The target is 4a-hydroxytetrahydrobiopterin dehydratase from Glutamicibacter protophormiae. Its binding site combines a helical surface with a neighboring strand and loops.

Target sequence: MANVAAPCNDGHEKGAPPLVVSSGIVFRRGTMTETGPLPRVQVWQLMDELQDWELGERLLSASYRFDTTATALEFIAVIGLAAEQLNHHPTVDWRYESVHVGISLRSVHGIAARDFELAARISEEAAKLEGLAVEGDPR

The starting design is a 69-residue minibinder: ESTEEKYVEVGGRRFPFEIPPSSELTAGEKVEQFKELARQFLKRYEKGEISFDDLQQILQFLWRLFFSQ

Co-folded model of the target and the binder:
């Protein structure tokens, strides 16, 4: 029974970003630090689930190639939707059928739950559009 | 009057466009407006009226206009 007050009681601070509720141990307090970096061991485990993405010092990034420029345009539009829904806005660098996405990190290798959530959503949308993950900057 | 006139400037050229007043676009409406404008500029690129570099800068500006902040 999670009894929460207005800010985080319903699992939503503004109704946009979902809370990371993995167990009864991390209820409101862990969720309130969702913008803070995750433990390093957990980051490495999460990066194994985010194989499209590269973890730089202060940047979590991925590059995708699509069949056509039109499909790449659809992809950046759905990234826009995800950014609005999650209230977390990546950088997008588009060129022809290739798209590079970057999520700025607040500290060196400091991936927060919200960064992982955005990256996972972007990977999901890329897969729906049959995007091919490529290494590095698509330039 | 019920739309806002906007411009994107690329390489010293200005490309006008109009969007609904900014105050009440939902996320879905933002997506649809962005896609409509993007298609218009893509067609201009396909016709040779703008370069790819122009198109890229225009689309990156439009994306930031609708989805950044």
């Amino acid at each position: 029974m999670a009894n929460v007050a207005a800010p985080c009681n319903d699992g939503h601070e503004k109704g946009a970003p979902p809370l990371v509720v993995s167990s009864g141990i991390v209820f409101r307090r862990g969720t309130m630090t969702e913008t803070g970096p995750l433990p390093r061991v957990q980051v490495w485990q999460l990066m194994d689930e985010l194989q499209d993405w590269e973890l730089g010092e202060r940047l979590l990034s991925a590059s995708y190639r699509f069949d056509t420029t039109a499909t790449a345009l659809e992809f950046i539009a759905v990234i826009g939707l995800a950014a609005e829904q999650l209230n977390h806005h990546p950088t997008v660098d588009w060129r022809y059928e290739s798209v590079h996405v970057g999520i700025s990190l607040r500290s060196v290798h400091g991936i927060a739950a919200r960064d992982f959530e955005l990256a996972a959503r972007i990977s999901e949308e890329a897969a729906k559009l049959e995007g091919l993950a490529v290494e590095g900057d698509p330039r | 009057e019920s739309t806002e006139e906007k411009y994107v400037e690329v390489g010293g050229r200005r490309f006008p466009f109009e969007i609904p007043p900014s105050s009440e676009l939902t996320a879905g409406e933002k997506v649809e407006q962005f896609k409509e404008l993007a298609r218009q500029f893509l067609k201009r690129y396909e016709k040779g009226e703008i370069s790819f570099d122009d198109l890229q800068q225009i689309l990156q500006f439009l994306w930031r206009l609708f989805f950044s902040q």

The binder's first helix lies along target residues T69 to E84, while its second reaches both that surface and the strand around target W94. All structures and binding outcomes here are computed, and none has been tested by experiment.

The first mutant carries L55F and W63F, and predicted target binding is preserved. Binder position 55 rests against target W94 with either side chain. At 63, phenylalanine gives up the hydrogen bond to the target's I76 backbone and the contact with P90, but still meets I76, I79, G80 and V92. Keeping most of that nonpolar contact may be enough. The starting sequence remains the working design.

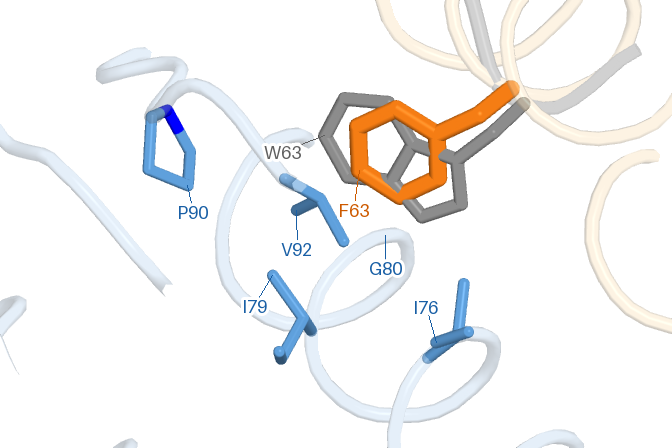
W63F is shown with the old side chain in gray, the new one in orange, and target I76, I79, G80, P90 and V92 in blue. Dashes in these pictures mark polar contacts in a single prediction; only those that persist from model to model count as bonds in the text.

Following G28E and F52E, the binder is predicted to bind more strongly. Glycine 28 had no lasting contact, whereas glutamate grazes target Q85. At 52, glutamate keeps target Y96 but loses W94 and R95. Elsewhere, binder F34 and F67 pick up target L73 and E84, respectively, and binder Q60 loses its hydrogen bond to target D93. This mutant cannot tell us which substitution helps. Both enter the working design.

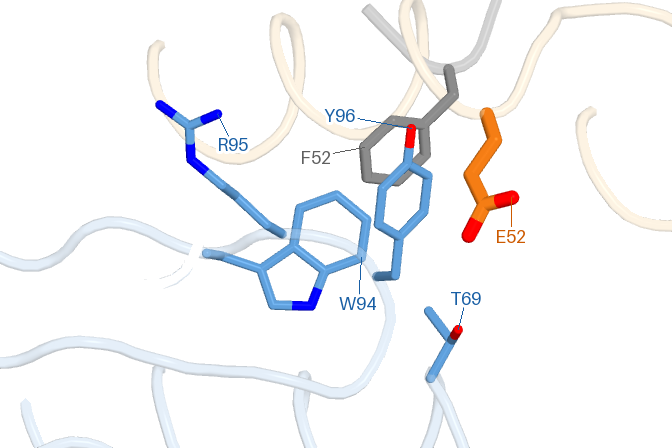
F52E is shown with target T69, W94, R95 and Y96.

The thing to know about L55F alone is that it leaves the modeled interaction about where it was. The ring lies against target W94 as leucine did, and binder L59 gains contact with target L73. Either hydrophobic side chain seems adequate here, and leucine stays.

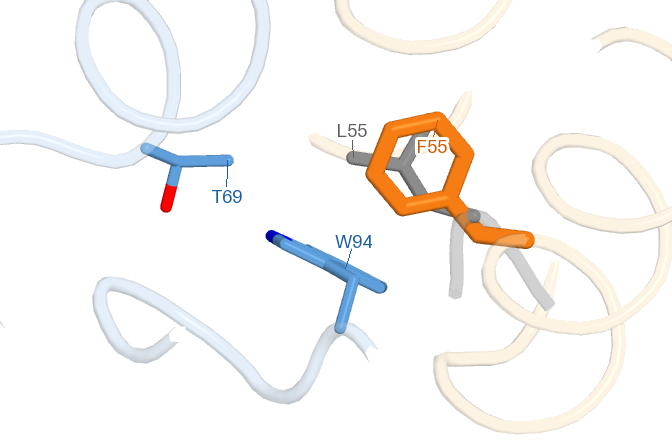
L55F is shown beside target T69 and W94.

Against the target, the form with K30M and Q60V is predicted to perform worse than the working design. Uncharged methionine loses the lysine's salt bridge and packing with target E84. Valine cannot make the hydrogen bond that glutamine now offers the target's V92 backbone, and only brushes V92 and W94. Binder A27 and F67 also lose target E84. Either polar loss could matter, and neither substitution is kept.

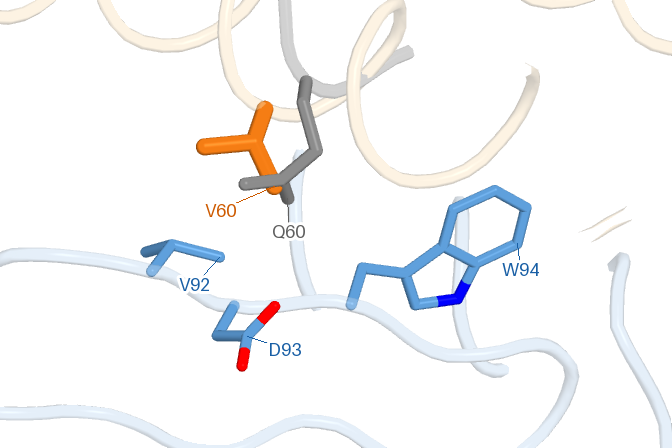
Q60V is shown near target V92, D93 and W94.

The next mutant is V31A, and computed binding is enhanced. Valine in the first helix sat against target L81, while alanine only skims A77 and L81. Binder E28 now reaches target L81, and binder L42 and L59 reach target L73. In exchange, binder F34 loses L73, K35 its salt bridge to target E74, and W63 its hydrogen bond to the target's I76 backbone. A smaller side chain may let the helices settle more favorably. V31A is carried forward.

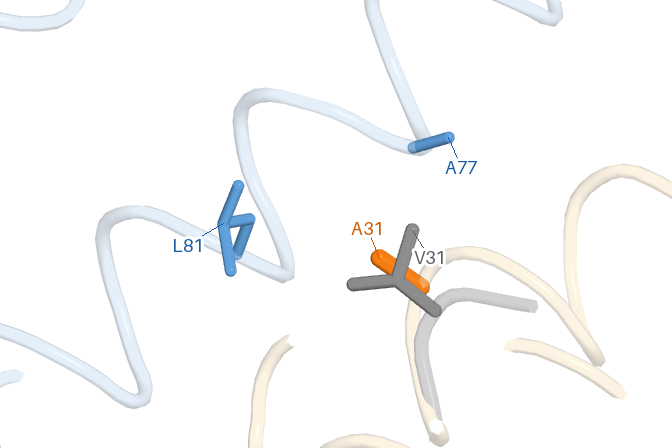
V31A is shown with target A77 and L81.

Following E52D and L59A, the binder is expected to bind more weakly. Aspartate retains the contact with target Y96, but alanine at 59 loses target L73 and keeps only W94. Binder E28 gains a hydrogen bond to target Q85. Alanine may be too short to span the target's helix and strand, although its effect cannot be separated from that of E52D. Both are dropped.

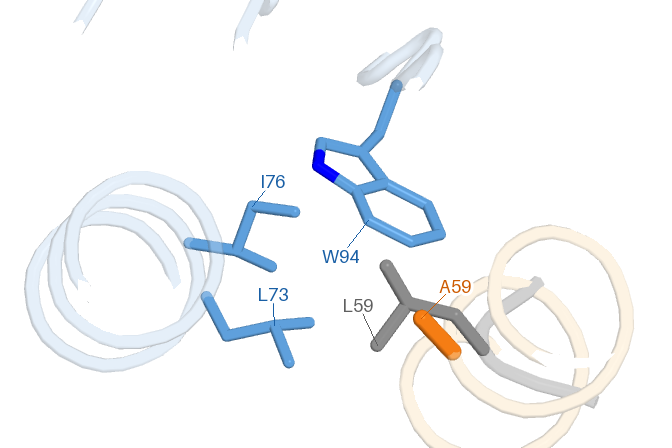
L59A is shown with target L73, I76 and W94.

The thing to know about Q56I is that it weakens the predicted interaction. Glutamine in the second helix both touches target W94 and hydrogen-bonds to its backbone. Isoleucine keeps only the packing, and binder Q60 also loses its bond to the target's V92 backbone. The exposed backbone of this strand probably favors polar partners, and Q56 stays.

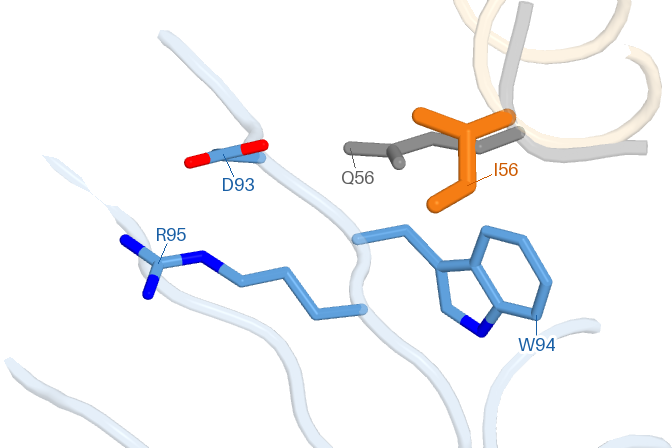
Q56I is shown beside target D93, W94 and R95.

The F67I form performs far worse than the working design in the predictions. Phenylalanine, at the end of the second helix, lies against target G80 and E84. Glycine has no side chain and so leaves room for a flat ring, which branched isoleucine may replace poorly. The mutant cannot be placed reliably on the target, so its contacts are unknown. F67 is retained.

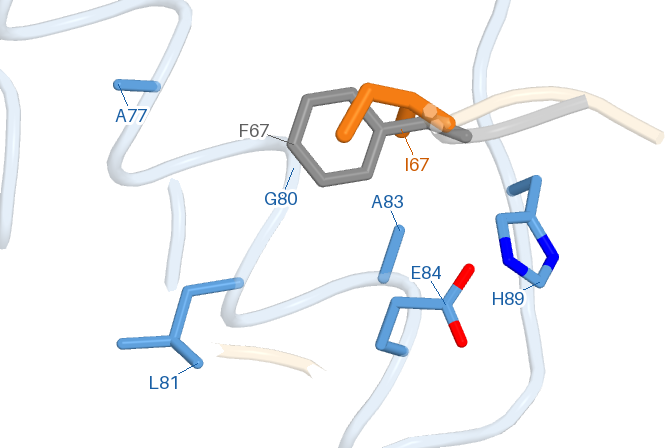
F67I is shown with target A77, G80, L81, A83, E84 and H89.

In mutant A27F, predicted binding is diminished. The ring keeps alanine's contact with target E84 and adds Q85. However, binder K30 stops packing against E84, and binder Q60 loses its hydrogen bond to the target's V92 backbone. Extra bulk at this end of the first helix may disturb the fit elsewhere. Alanine stays.

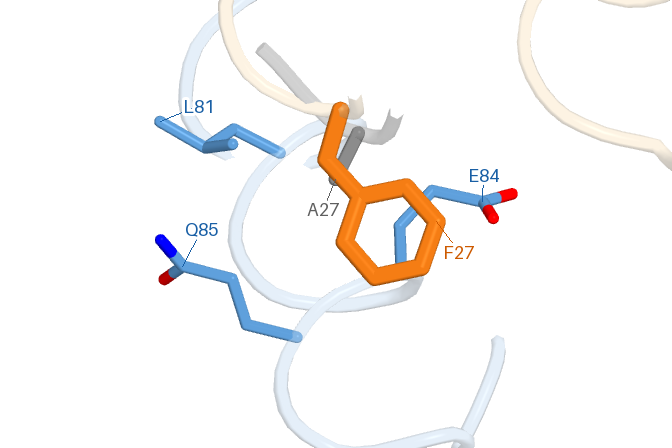
A27F is shown near target L81, E84 and Q85.

Following F34P, the binder is predicted to bind far more weakly. Phenylalanine covered target I76 and A77 from within the first helix. Proline removes that ring and lacks the backbone hydrogen a helix needs, so it may damage both packing and fold. No trustworthy bound arrangement emerges, and the substitution is discarded.

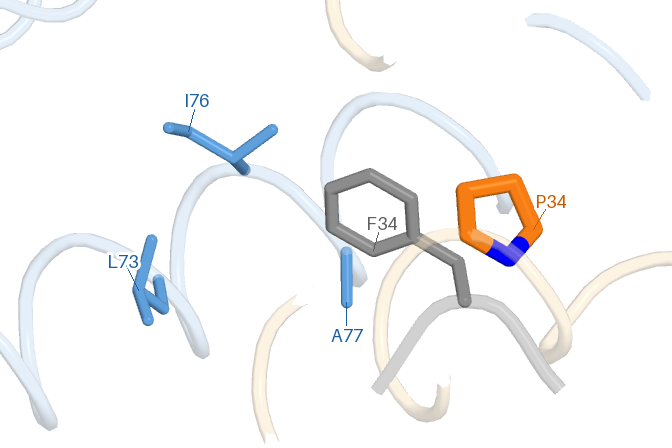
F34P is laid onto the earlier design's pose, beside target L73, I76 and A77.

The thing to know about F67W is that it weakens the modeled interaction. Tryptophan still covers target G80 and adds a hydrogen bond to its backbone, but loses E84. Binder K35 regains its salt bridge to target E74. Taken with the isoleucine result, this suggests that the spot suits phenylalanine's size as well as its flatness. F67 stays.

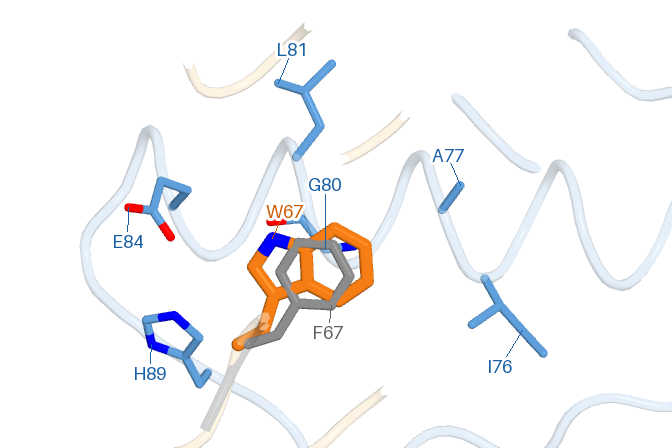
F67W is shown with target I76, A77, G80, L81, E84 and H89.

Against the target, the L59V form is predicted to perform better than the working design. From the second helix, valine touches target L73 and W94 just as leucine did, so the contacts do not explain the gain. It does preserve the reach to L73 that alanine lacked. L59V joins the working design.

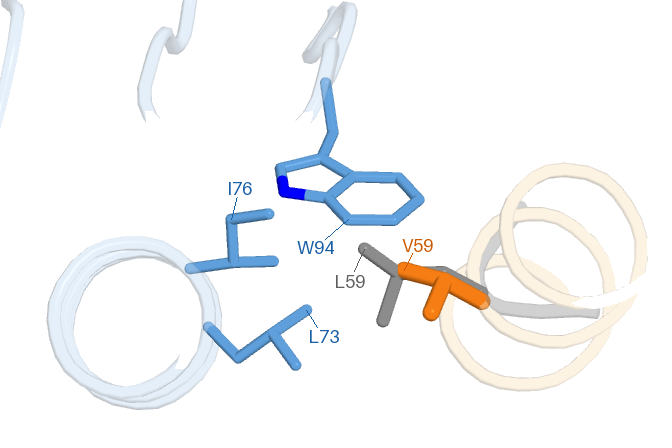
L59V is shown with target L73, I76 and W94.

The next mutant carries E28Q and W63I, and computed binding is diminished. Glutamine at 28 keeps target L81 but loses the hydrogen bond to Q85. Where tryptophan spread over target I76, I79, G80 and V92, isoleucine reaches only I76, and binder F67 also loses target E84. The uncovered nonpolar patch is a plausible cause, though either substitution may contribute. Neither is kept.

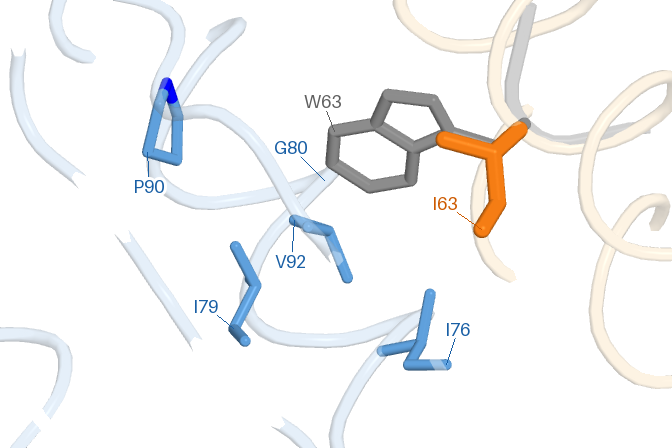
W63I is shown with target I76, I79, G80, P90 and V92.

Following E52F, the binder is expected to bind more strongly. Glutamate touched only target Y96, whereas the restored phenylalanine meets T69, W94, R95 and Y96, probably burying more surface. Binder F34 recovers target L73, and binder K35 and R39 form salt bridges with target E74, while binder Q56 stops packing against W94. This hints that G28E drove the earlier paired gain, although the background has since changed. F52 returns to the working design.

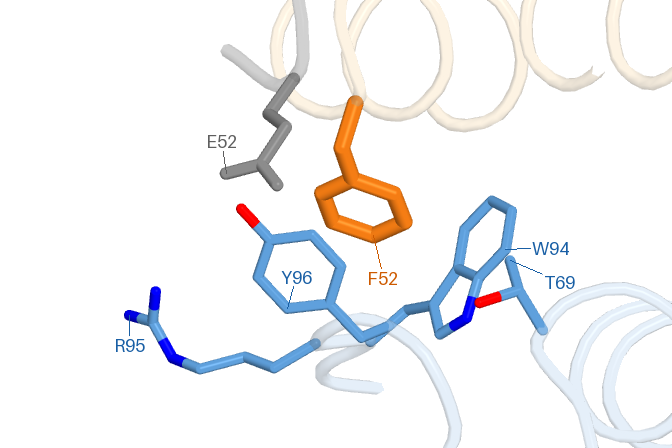
E52F is shown with target T69, W94, R95 and Y96.

The thing to know about Q60R with R64D is that the pair leaves the predicted interaction about the same. Neither second-helix position holds a lasting target contact in the working design or the mutant, which may be why the changes in charge matter little. Neither is adopted.

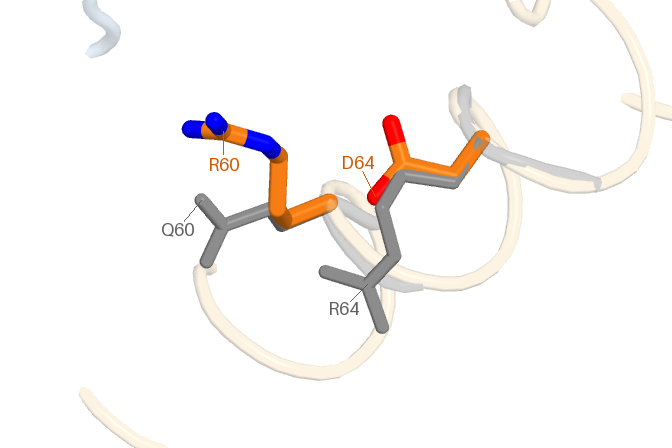
Q60R and R64D are shown, with no target residue near enough to draw.

Against the target, the S68P form is computed to perform on a par with the working design. Serine, in the loop after the second helix, had no persistent contact. Proline's backbone hydrogen-bonds to target H89, but binder F67 loses its own backbone bond to that residue. The exchange appears even, and serine stays.

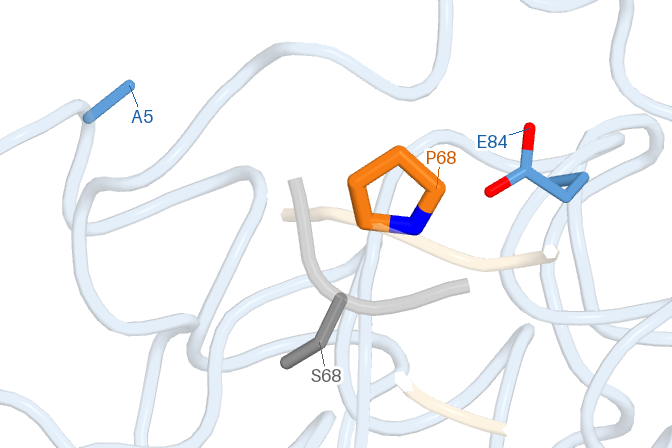
S68P is shown with target A5 and E84.

The best design overall is the one reached with E52F, and it differs from the start by G28E, V31A and L59V. It is predicted to bind far better than the starting design, with a confidently modeled interface.

Final sequence: ESTEEKYVEVGGRRFPFEIPPSSELTAEEKAEQFKELARQFLKRYEKGEISFDDLQQIVQFLWRLFFSQ

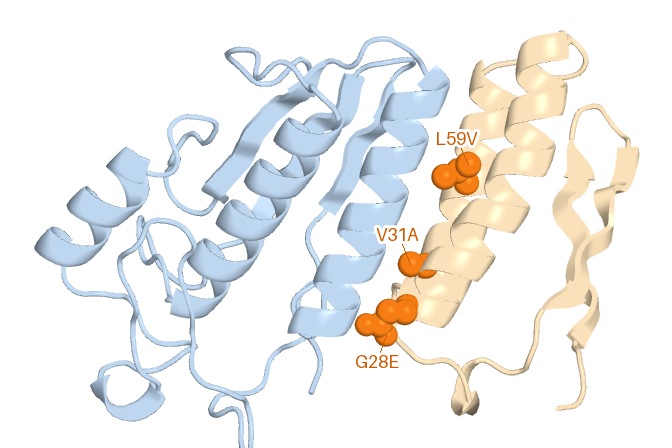
The final complex is shown with the target in pale blue, the binder in pale orange, and the side chains from G28E, V31A and L59V as orange spheres.

For this target, the predictions favor an interface carried by aromatic rings. Binder F34 covers target L73, I76 and A77, binder F52 meets target T69 and W94 to Y96, and binder F67 lies over target G80. Binder W63 spans target I76, I79, G80 and V92, where phenylalanine also seems tolerated. Around these rings, smaller side chains fare best: alanine at binder positions 27 and 31, and valine at 59. Leucine and phenylalanine both serve at 55.

Polar partners complete the modeled interface. Binder K30 pairs with target E84, binder K35 and R39 with target E74, binder E28 with target Q85, and binder Q56 with the target's W94 backbone. The predictions argue most strongly against proline at 34 and isoleucine at 67, and also against tryptophan at 67, a bulky ring at 27 and isoleucine at 56. Less certainly, because the substitutions came in pairs, they discourage removing the charge at 30, shrinking 59 to alanine or giving up the ring at 63.